Fitting a minibinder to a HypC family chaperone

The surface covered by this binder combines a patch of strands and loops with a helical stretch near the target's C-terminus. It is largely hydrophobic, with an arginine in the strand region and several glutamates along the helix. The target is a bacterial hydrogenase formation chaperone of the HypC/HybG/HupF family.

Target sequence: MCLSIPSQVVELHAGQESVTVDTMGVKRKVSSHLMSEPLALGDYVLIHIGFVMNKIDKADALESLALYQEIVEKLEQEENVS

Starting binder, 79 residues in four helices: SAMRRFVRDFFREFRDEYLGGLATDKDVDDVVDALLDSGDPRAAVRAMRRIIRRVVSSEKDRADIMHLFKLHLAAFLAQ

Computed backbone of the complex, before any changes:
Amino acid sequence: MCLSIPSQVVELHAGQESVTVDTMGVKRKVSSHLMSEPLALGDYVLIHIGFVMNKIDKADALESLALYQEIVEKLEQEENVS
Amino acid sequence: SAMRRFVRDFFREFRDEYLGGLATDKDVDDVVDALLDSGDPRAAVRAMRRIIRRVVSSEKDRADIMHLFKLHLAAFLAQ
């Protein structure tokens, strides 16, 4: 099942049908072969098994990331309790 | 059950995406069990941290992958 963590396109690899995405500081190269429209720097995308599946709206991406970060912060607070 | 398979597929996809073949199907099952037996996502985090420490040697990569795991777990729980 594909995880719904938005990733931002930070590099385009001309001629390779691939892009580098940044997911909260972790960068990885993924295939854009399945996309029917071109990707641009700054686009937010969803990834499945190393493939870009679709673009998503920037406002929606940022909203989701903010929600997930809030939950992560709660998990990290509980980790600090001994 | 359908719930257990759903949870396992989530952790297996994370393992495949970020850890590859060095983390085993048993490792995936251990994280699944940690979550489902306790109902506490902190147990899943502890189980995954043990796996990542074994498989990933870079402290930076360990921290990055742990952060991504927490984000993916948060998204999964938010559904």
């Amino acid at each position: 099942m594909c995880l719904s963590i938005p990733s931002q396109v930070v590099e385009l690899h001309a001629g390779q049908e691939s892009v580098t995405v940044d997911t909260m500081g972790v960068k990885r190269k993924v295939s854009s072969h399945l996309m029917s429209e071109p990707l641009a720097l700054g686009d937010y995308v969803l990834i499945h098994i190393g493939f870009v599946m679709n673009k998503i709206d920037k406002a929606d991406a940022l909203e989701s990331l903010a929600l997930y970060q809030e939950i992560v912060e709660k998990l990290e607070q509980e980790e600090n309790v001994s | 059950s359908a719930m257990r398979r759903f949870v396992r597929d989530f952790f297996r996809e994370f393992r495949d995406e970020y850890l590859g073949g060095l983390a085993t199907d048993k490792d995936v099952d251990d994280v699944v069990d940690a979550l489902l037996d306790s109902g506490d996502p902190r147990a899943a985090v502890r189980a995954m941290r043990r796996i990542i420490r074994r498989v990933v040697s870079s402290e930076k990569d360990r921290a990055d992958i742990m952060h991504l795991f927490k984000l993916h777990l948060a998204a999964f729980l938010a559904q």

All structures and outcomes described here came from computational prediction, and none from experiment. At the start, binder helix 4 lay across both target regions, helix 1 reached the target's Arg28, and helix 3 met the acidic end of the target's helix. Each variant was built on and compared with the current lead, the best design up to that point. Swaps always refer to the binder.

1. A74L enlarged a helix 4 alanine that rested against the target's Tyr68 and Ile71. Predicted affinity decreased sharply. The binder could no longer be placed reliably, which suggests that leucine was too bulky for this spot.

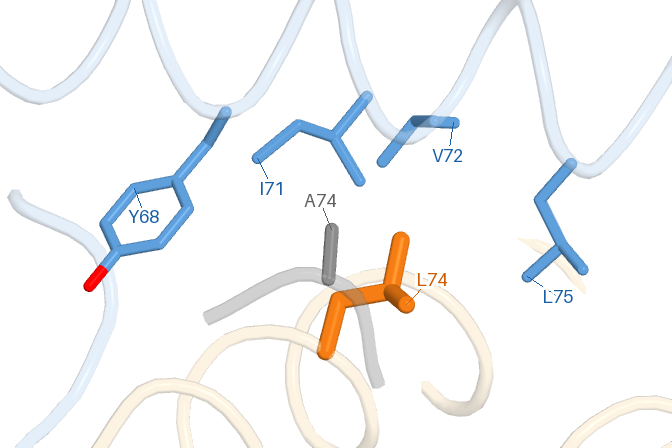
A74L is shown with the old side chain gray, the new one orange, and target Tyr68, Ile71, Val72 and Leu75 blue. In every panel, a dashed line is a polar contact in that particular model; only those that persist from model to model count as bonds in the text.

2. D25S replaced a helix 2 aspartate that had no lasting contact with the target. The variant scored above the start and became the current lead. Serine also stayed off the target, and binder Tyr18 lost its contact with target Arg28, so the interface did not explain the gain.

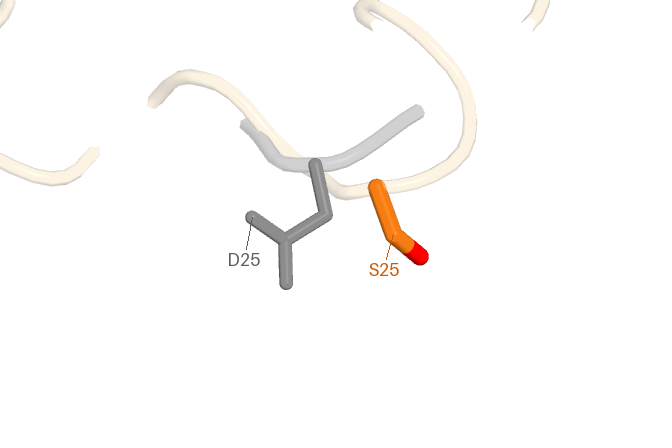
D25S is shown with no target residue near enough to draw.

3. R5D and R8E reversed two charges on helix 1, neither in regular contact with the target. Computed binding went up, and both swaps were kept. The new side chains found no steady partners either. An indirect electrostatic effect is possible, but neither swap can be credited alone.

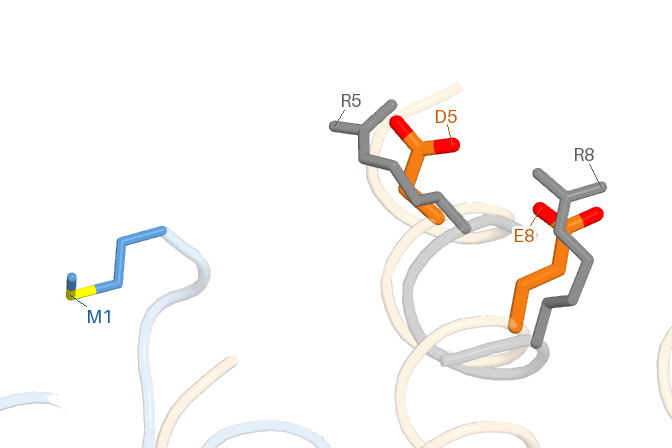
R5D and R8E are shown with target Met1.

4. E17D shortened a helix 1 glutamate salt-bridged to target Arg28, while D64E lengthened a helix 4 aspartate lying against target Val26. The score hardly moved, and the current lead stayed. Asp17 only grazed Arg28 and Glu64 still met Val26, suggesting that this salt bridge was dispensable.

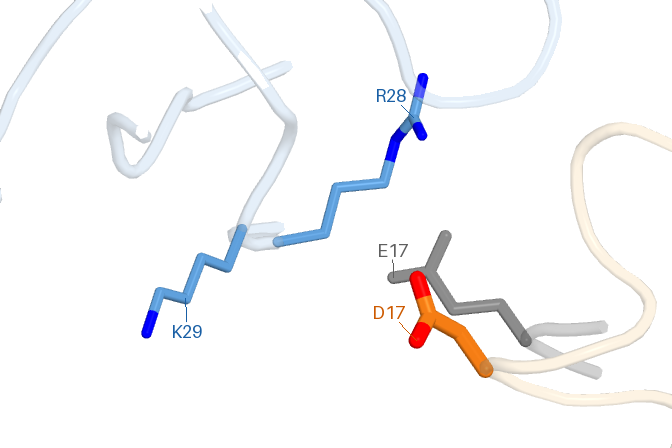
E17D is shown with target Arg28 and Lys29.

5. H67F replaced a helix 4 histidine that touched target Met24 and Val26 and hydrogen-bonded to the Met24 backbone. Predicted affinity was essentially unchanged, and the swap was not adopted. Phenylalanine lay against target Met24 and Val72, perhaps making up for the hydrogen bond with hydrophobic contact.

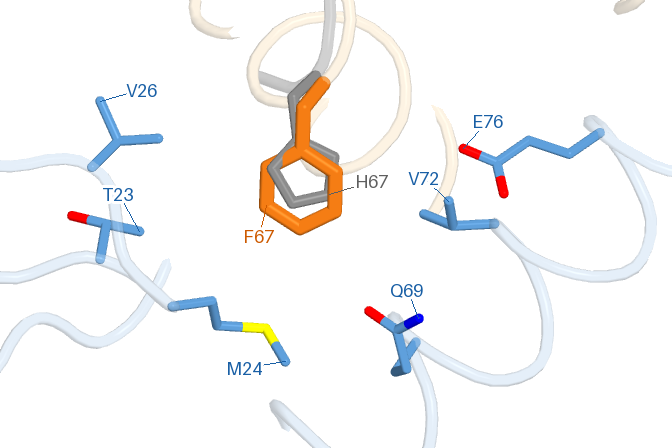
H67F is shown with target residues including Met24, Val26 and Val72.

6. F14L, V45I and A75E changed helices 1, 3 and 4, where the old residues respectively contacted target Arg28, brushed Glu79 and rested on Tyr68. The variant was inferior by the score. Leu14 nearly lost Arg28, Ile45 reached target Leu75, and Glu75 sat against target Ile5 and Tyr68. A charge on that hydrophobic patch is a plausible cause.

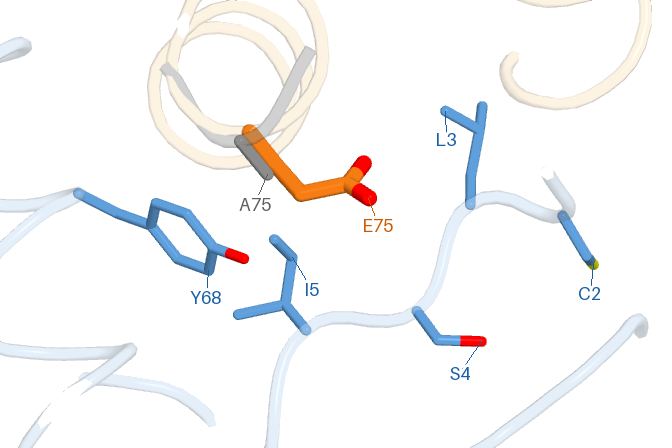
A75E is shown with target residues including Leu3, Ile5 and Tyr68.

7. D9W and D64V replaced two aspartates, one on helix 1 grazing target Cys2 and the other touching target Val26. Computed binding went down steeply. Trp9 met target Leu3 and Val64 kept Val26, but binder Glu13 lost its hydrogen bond to the backbone of target Ile49. The large indole may have displaced helix 1, or the lost charges may have mattered.

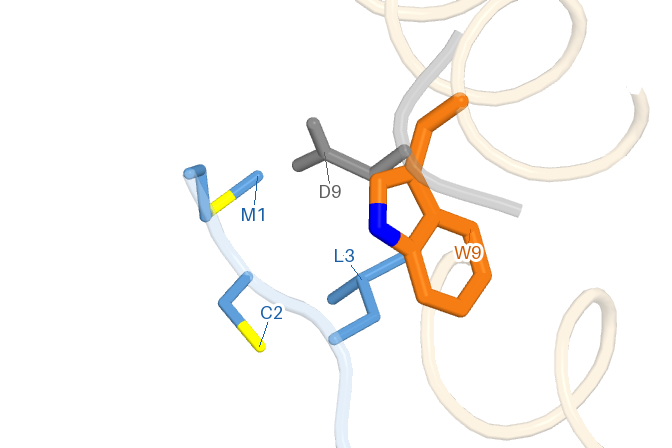
D9W is shown with target Met1, Cys2 and Leu3.

8. L73R and L77F altered helix 4 leucines that only skimmed target Leu75 and Ile71, respectively. The pair was predicted to destabilize the complex severely. No dependable binding arrangement emerged, so even these peripheral positions may have limited tolerance for charge or bulk.

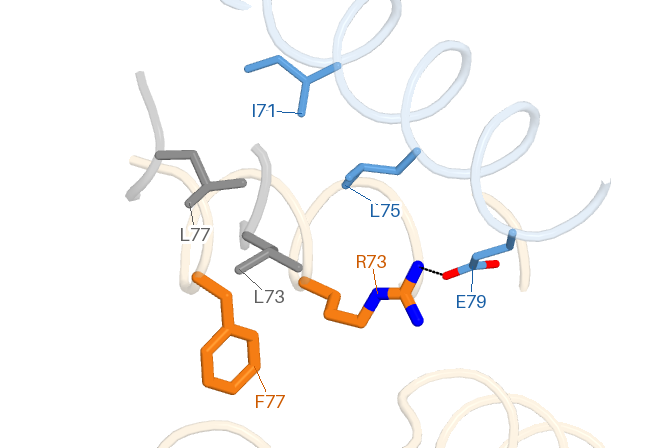
L73R and L77F are shown with target Ile71, Leu75 and Glu79.

9. E13N, F14G and R49G trimmed three side chains. Glu13 had engaged target Arg28 and Ile49, Phe14 had leaned on Arg28, and Arg49 on helix 3 had paired with target Glu79. The variant scored far below the current lead. Asn13 kept the hydrogen bond to the Ile49 backbone, but neither glycine held the target. Glycine's flexibility probably also weakened both helices.

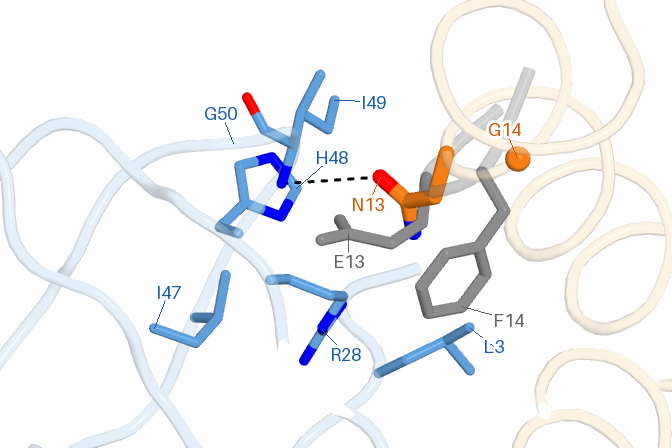
E13N and F14G are shown with target residues including Arg28, His48 and Ile49.

10. D9R, E13D and R42V changed residues that respectively grazed target Cys2, engaged Arg28 and Ile49, and touched Glu78 from helix 3. Predicted affinity decreased. Val42 met target Glu78 and Glu79, but Arg9 had no partner and Asp13 scarcely reached Ile49. Aspartate may have been too short to make glutamate's polar contacts.

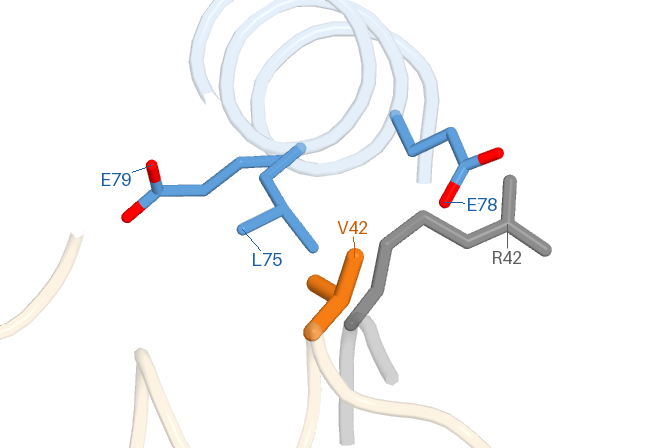
R42V is shown with target Leu75, Glu78 and Glu79.

11. D64W, L68Q and L71W remodelled helix 4, where Asp64 touched target Val26, Leu68 covered Thr23 and Val26, and Leu71 met Met24 and Val72. The result was far inferior by the score. Both tryptophans made broader contact, but Gln68 nearly left the target and binder Glu13 lost its salt bridge and hydrogen bond. The added bulk may have shifted the binder at the expense of fit elsewhere.

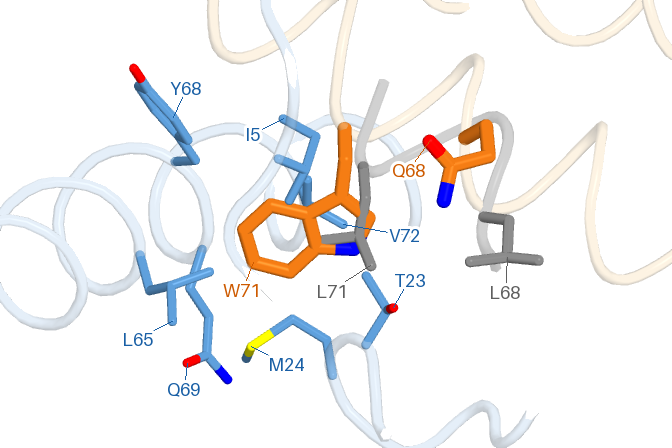
L71W and L68Q are shown with target residues including Ile5, Thr23, Met24 and Tyr68.

12. L22K in a loop and L35F on helix 2 changed residues without steady target contact, while H67F again replaced the histidine beside target Met24 and Val26. Predicted affinity increased, and all three swaps entered the current lead. Phe67 covered Met24 and Val26, and the other two stayed off the target. Binder Phe10 and Phe14 settled on target Ile49, while Glu13 traded its earlier polar contacts for a hydrogen bond to target His48. Since H67F alone had been neutral, the gain probably needed at least one of its companions.

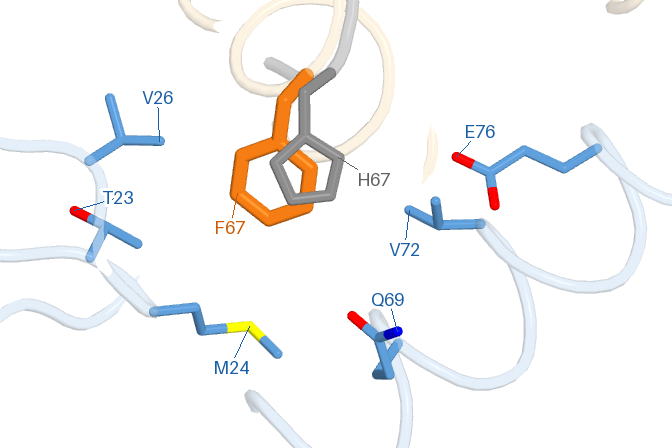
H67F is shown with target residues including Thr23, Met24 and Val26.

13. L71E put an acid in place of the helix 4 leucine that now lay against target Ile5 and Tyr68. Computed binding went down sharply. Glutamate sat among target Ile5, Met24 and Val72, and binder Phe10 and Phe14 left target Ile49. The likely cost was stripping water from a charge that had only nonpolar partners.

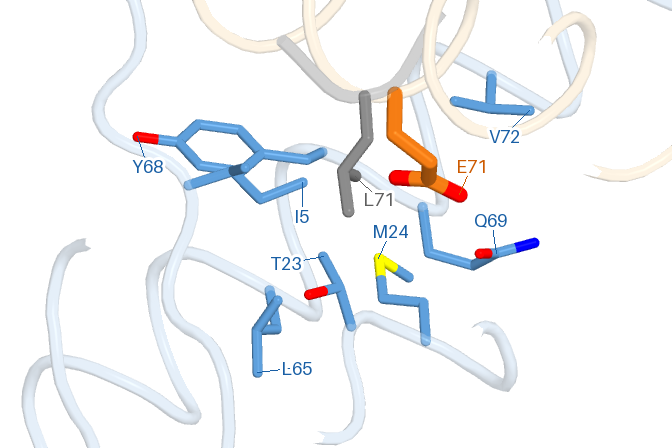
L71E is shown with target residues including Ile5, Met24, Tyr68 and Val72.

14. A74Q enlarged the alanine against target Tyr68 and Ile71, and Q79R replaced the terminal glutamine touching target Cys2. This variant fell far below the current lead in score. Gln74 met target Ile71 and Leu75 but not Tyr68, while Arg79 only brushed target Met1. Together with A74L, this suggests that binder position 74 had little spare room.

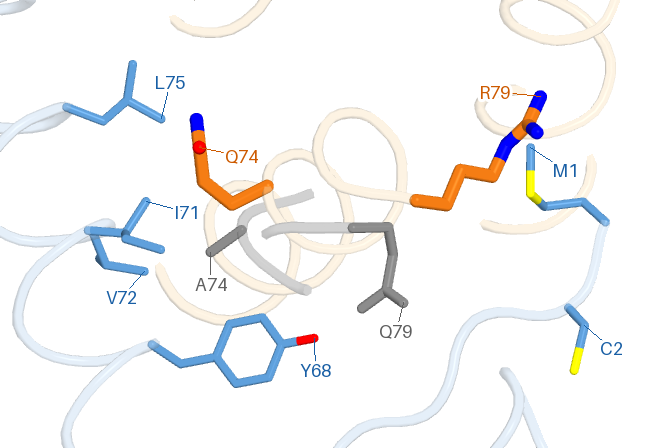
A74Q and Q79R are shown with target residues including Met1, Cys2, Tyr68 and Ile71.

15. R49A, D64Q and L68F replaced the arginine paired with target Glu79, the aspartate on target Val26, and the leucine on target Val26 and Arg28. They were predicted to destabilize the complex greatly. Gln64 kept Val26 and Phe68 added target Ile5, but Ala49 lost the salt bridge. That loss, or crowding by the ring, could account for the result.

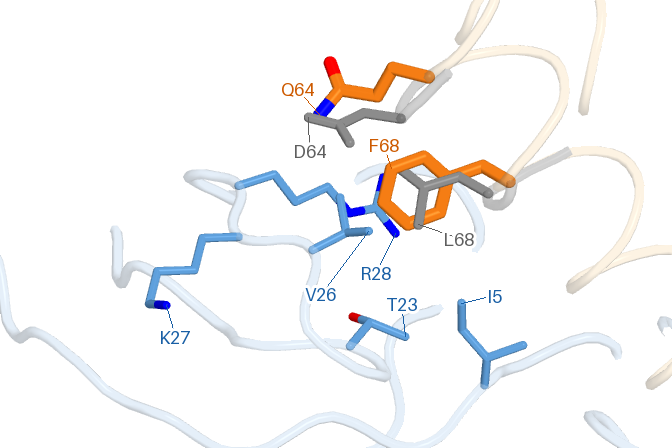
L68F and D64Q are shown with target residues including Ile5, Val26 and Arg28.

16. E17H, Y18R and L73A came together. On helix 1, Glu17 had touched target Ile49 and Gly50 and Tyr18 had hydrogen-bonded to target Arg28, while Leu73 on helix 4 had skimmed target Leu75. A large decrease in predicted affinity followed. None of the replacements held the target and neighbouring helix 1 contacts disappeared, suggesting that this side of the interface had loosened.

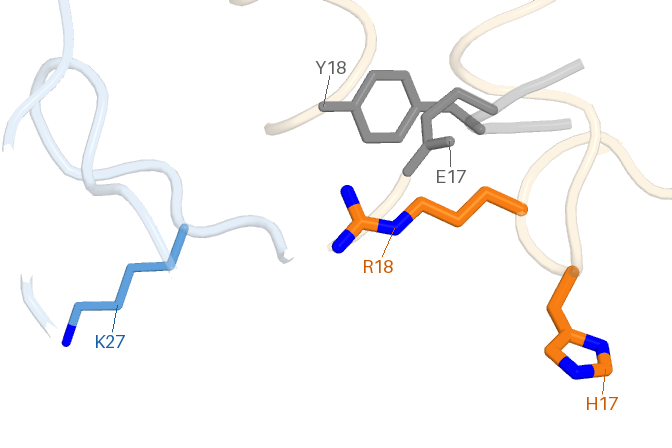
E17H and Y18R are shown with target Lys27, the old binder overlaid on the new pose.

17. H72M and Q79V replaced a helix 4 histidine, which touched target Ile5 and Ile49 and hydrogen-bonded to the Leu3 backbone, and the glutamine on target Cys2. The variant scored below the current lead. Met72 kept both isoleucine contacts without the hydrogen bond, and Val79 disengaged. Either loss may have contributed.

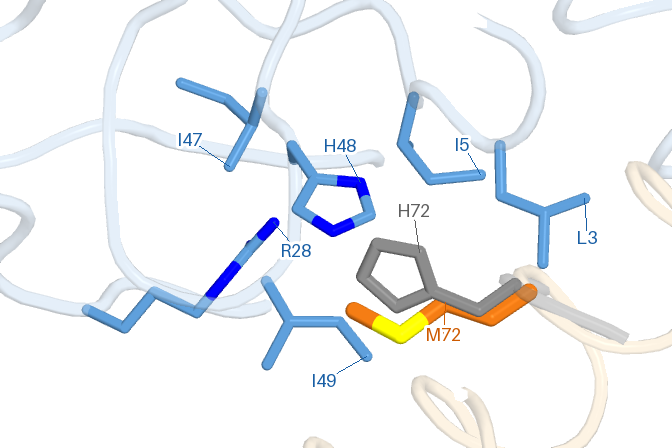
H72M is shown with target residues including Leu3, Ile5 and Ile49.

18. L71V and A78L changed helix 4 residues that both touched target Tyr68, with Leu71 also meeting target Ile5. Computed binding went down by a wide margin. Both replacements touched more of the target, yet helix 1 lost contacts with target His48 and Ile49. Valine's poor helix propensity or the extra bulk at position 78 may have disturbed the fit.

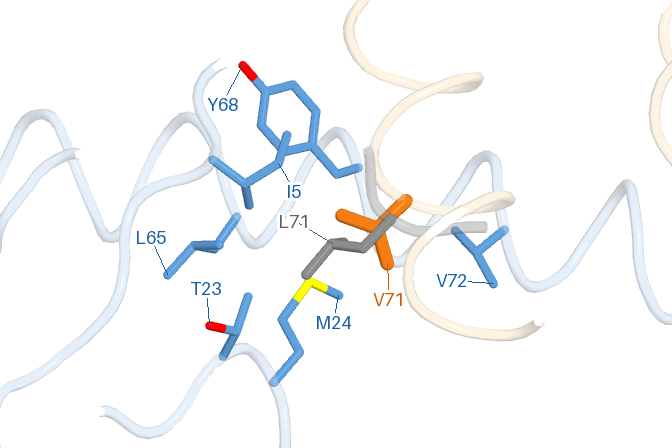
L71V is shown with target residues including Ile5, Met24 and Tyr68.

19. F67K and H72N replaced the ring on target Met24 and Val26 and the histidine engaging target Leu3, Ile5 and Ile49. The score was about level, so the current lead stood. Lys67 touched Met24 and hydrogen-bonded to its backbone, Asn72 kept only Ile5, and binder Glu13 regained its salt bridge to target Arg28. These new polar contacts may have offset the losses.

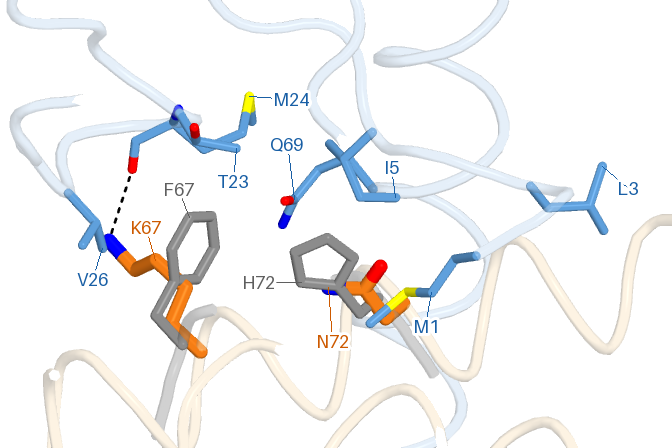
H72N and F67K are shown with target residues including Leu3, Ile5 and Met24.

The best design overall was variant 12, which carried R5D, R8E, L22K, D25S, L35F and H67F and was far superior to the start by the score.

Final sequence: SAMRDFVEDFFREFRDEYLGGKATSKDVDDVVDAFLDSGDPRAAVRAMRRIIRRVVSSEKDRADIMFLFKLHLAAFLAQ

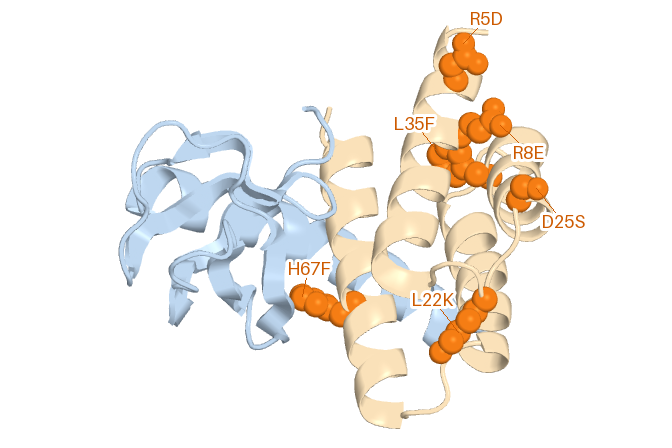
The final complex is shown with the target pale blue, the binder pale orange, and side chains that differ from the start as orange spheres.

The predictions favor a closely fitted, largely nonpolar face on binder helix 4. The clearest evidence supports a small alanine at position 74, against target Tyr68 and Ile71, and leucine at 71, against target Ile5 and Tyr68. Combined swaps suggest keeping binder Leu68, Ala75 and Ala78 too, along with an acid at 64. Position 67, beside target Met24, was more permissive, accepting histidine, phenylalanine or, alongside H72N, lysine.

On the flanks, the predictions favor binder Phe10 and Phe14 against target Ile49, with Glu13, Tyr18 and His72 placed for hydrogen bonds. The long basic side chains of binder Arg49 and Lys70 suit the target's Glu79 and Glu76, although Lys70 was never varied. The changes to avoid are charge in the hydrophobic centre, extra bulk at tight positions and glycine within helices. More contact often came with lower predicted affinity, whereas every improvement included swaps away from the interface, so those positions also deserve attention.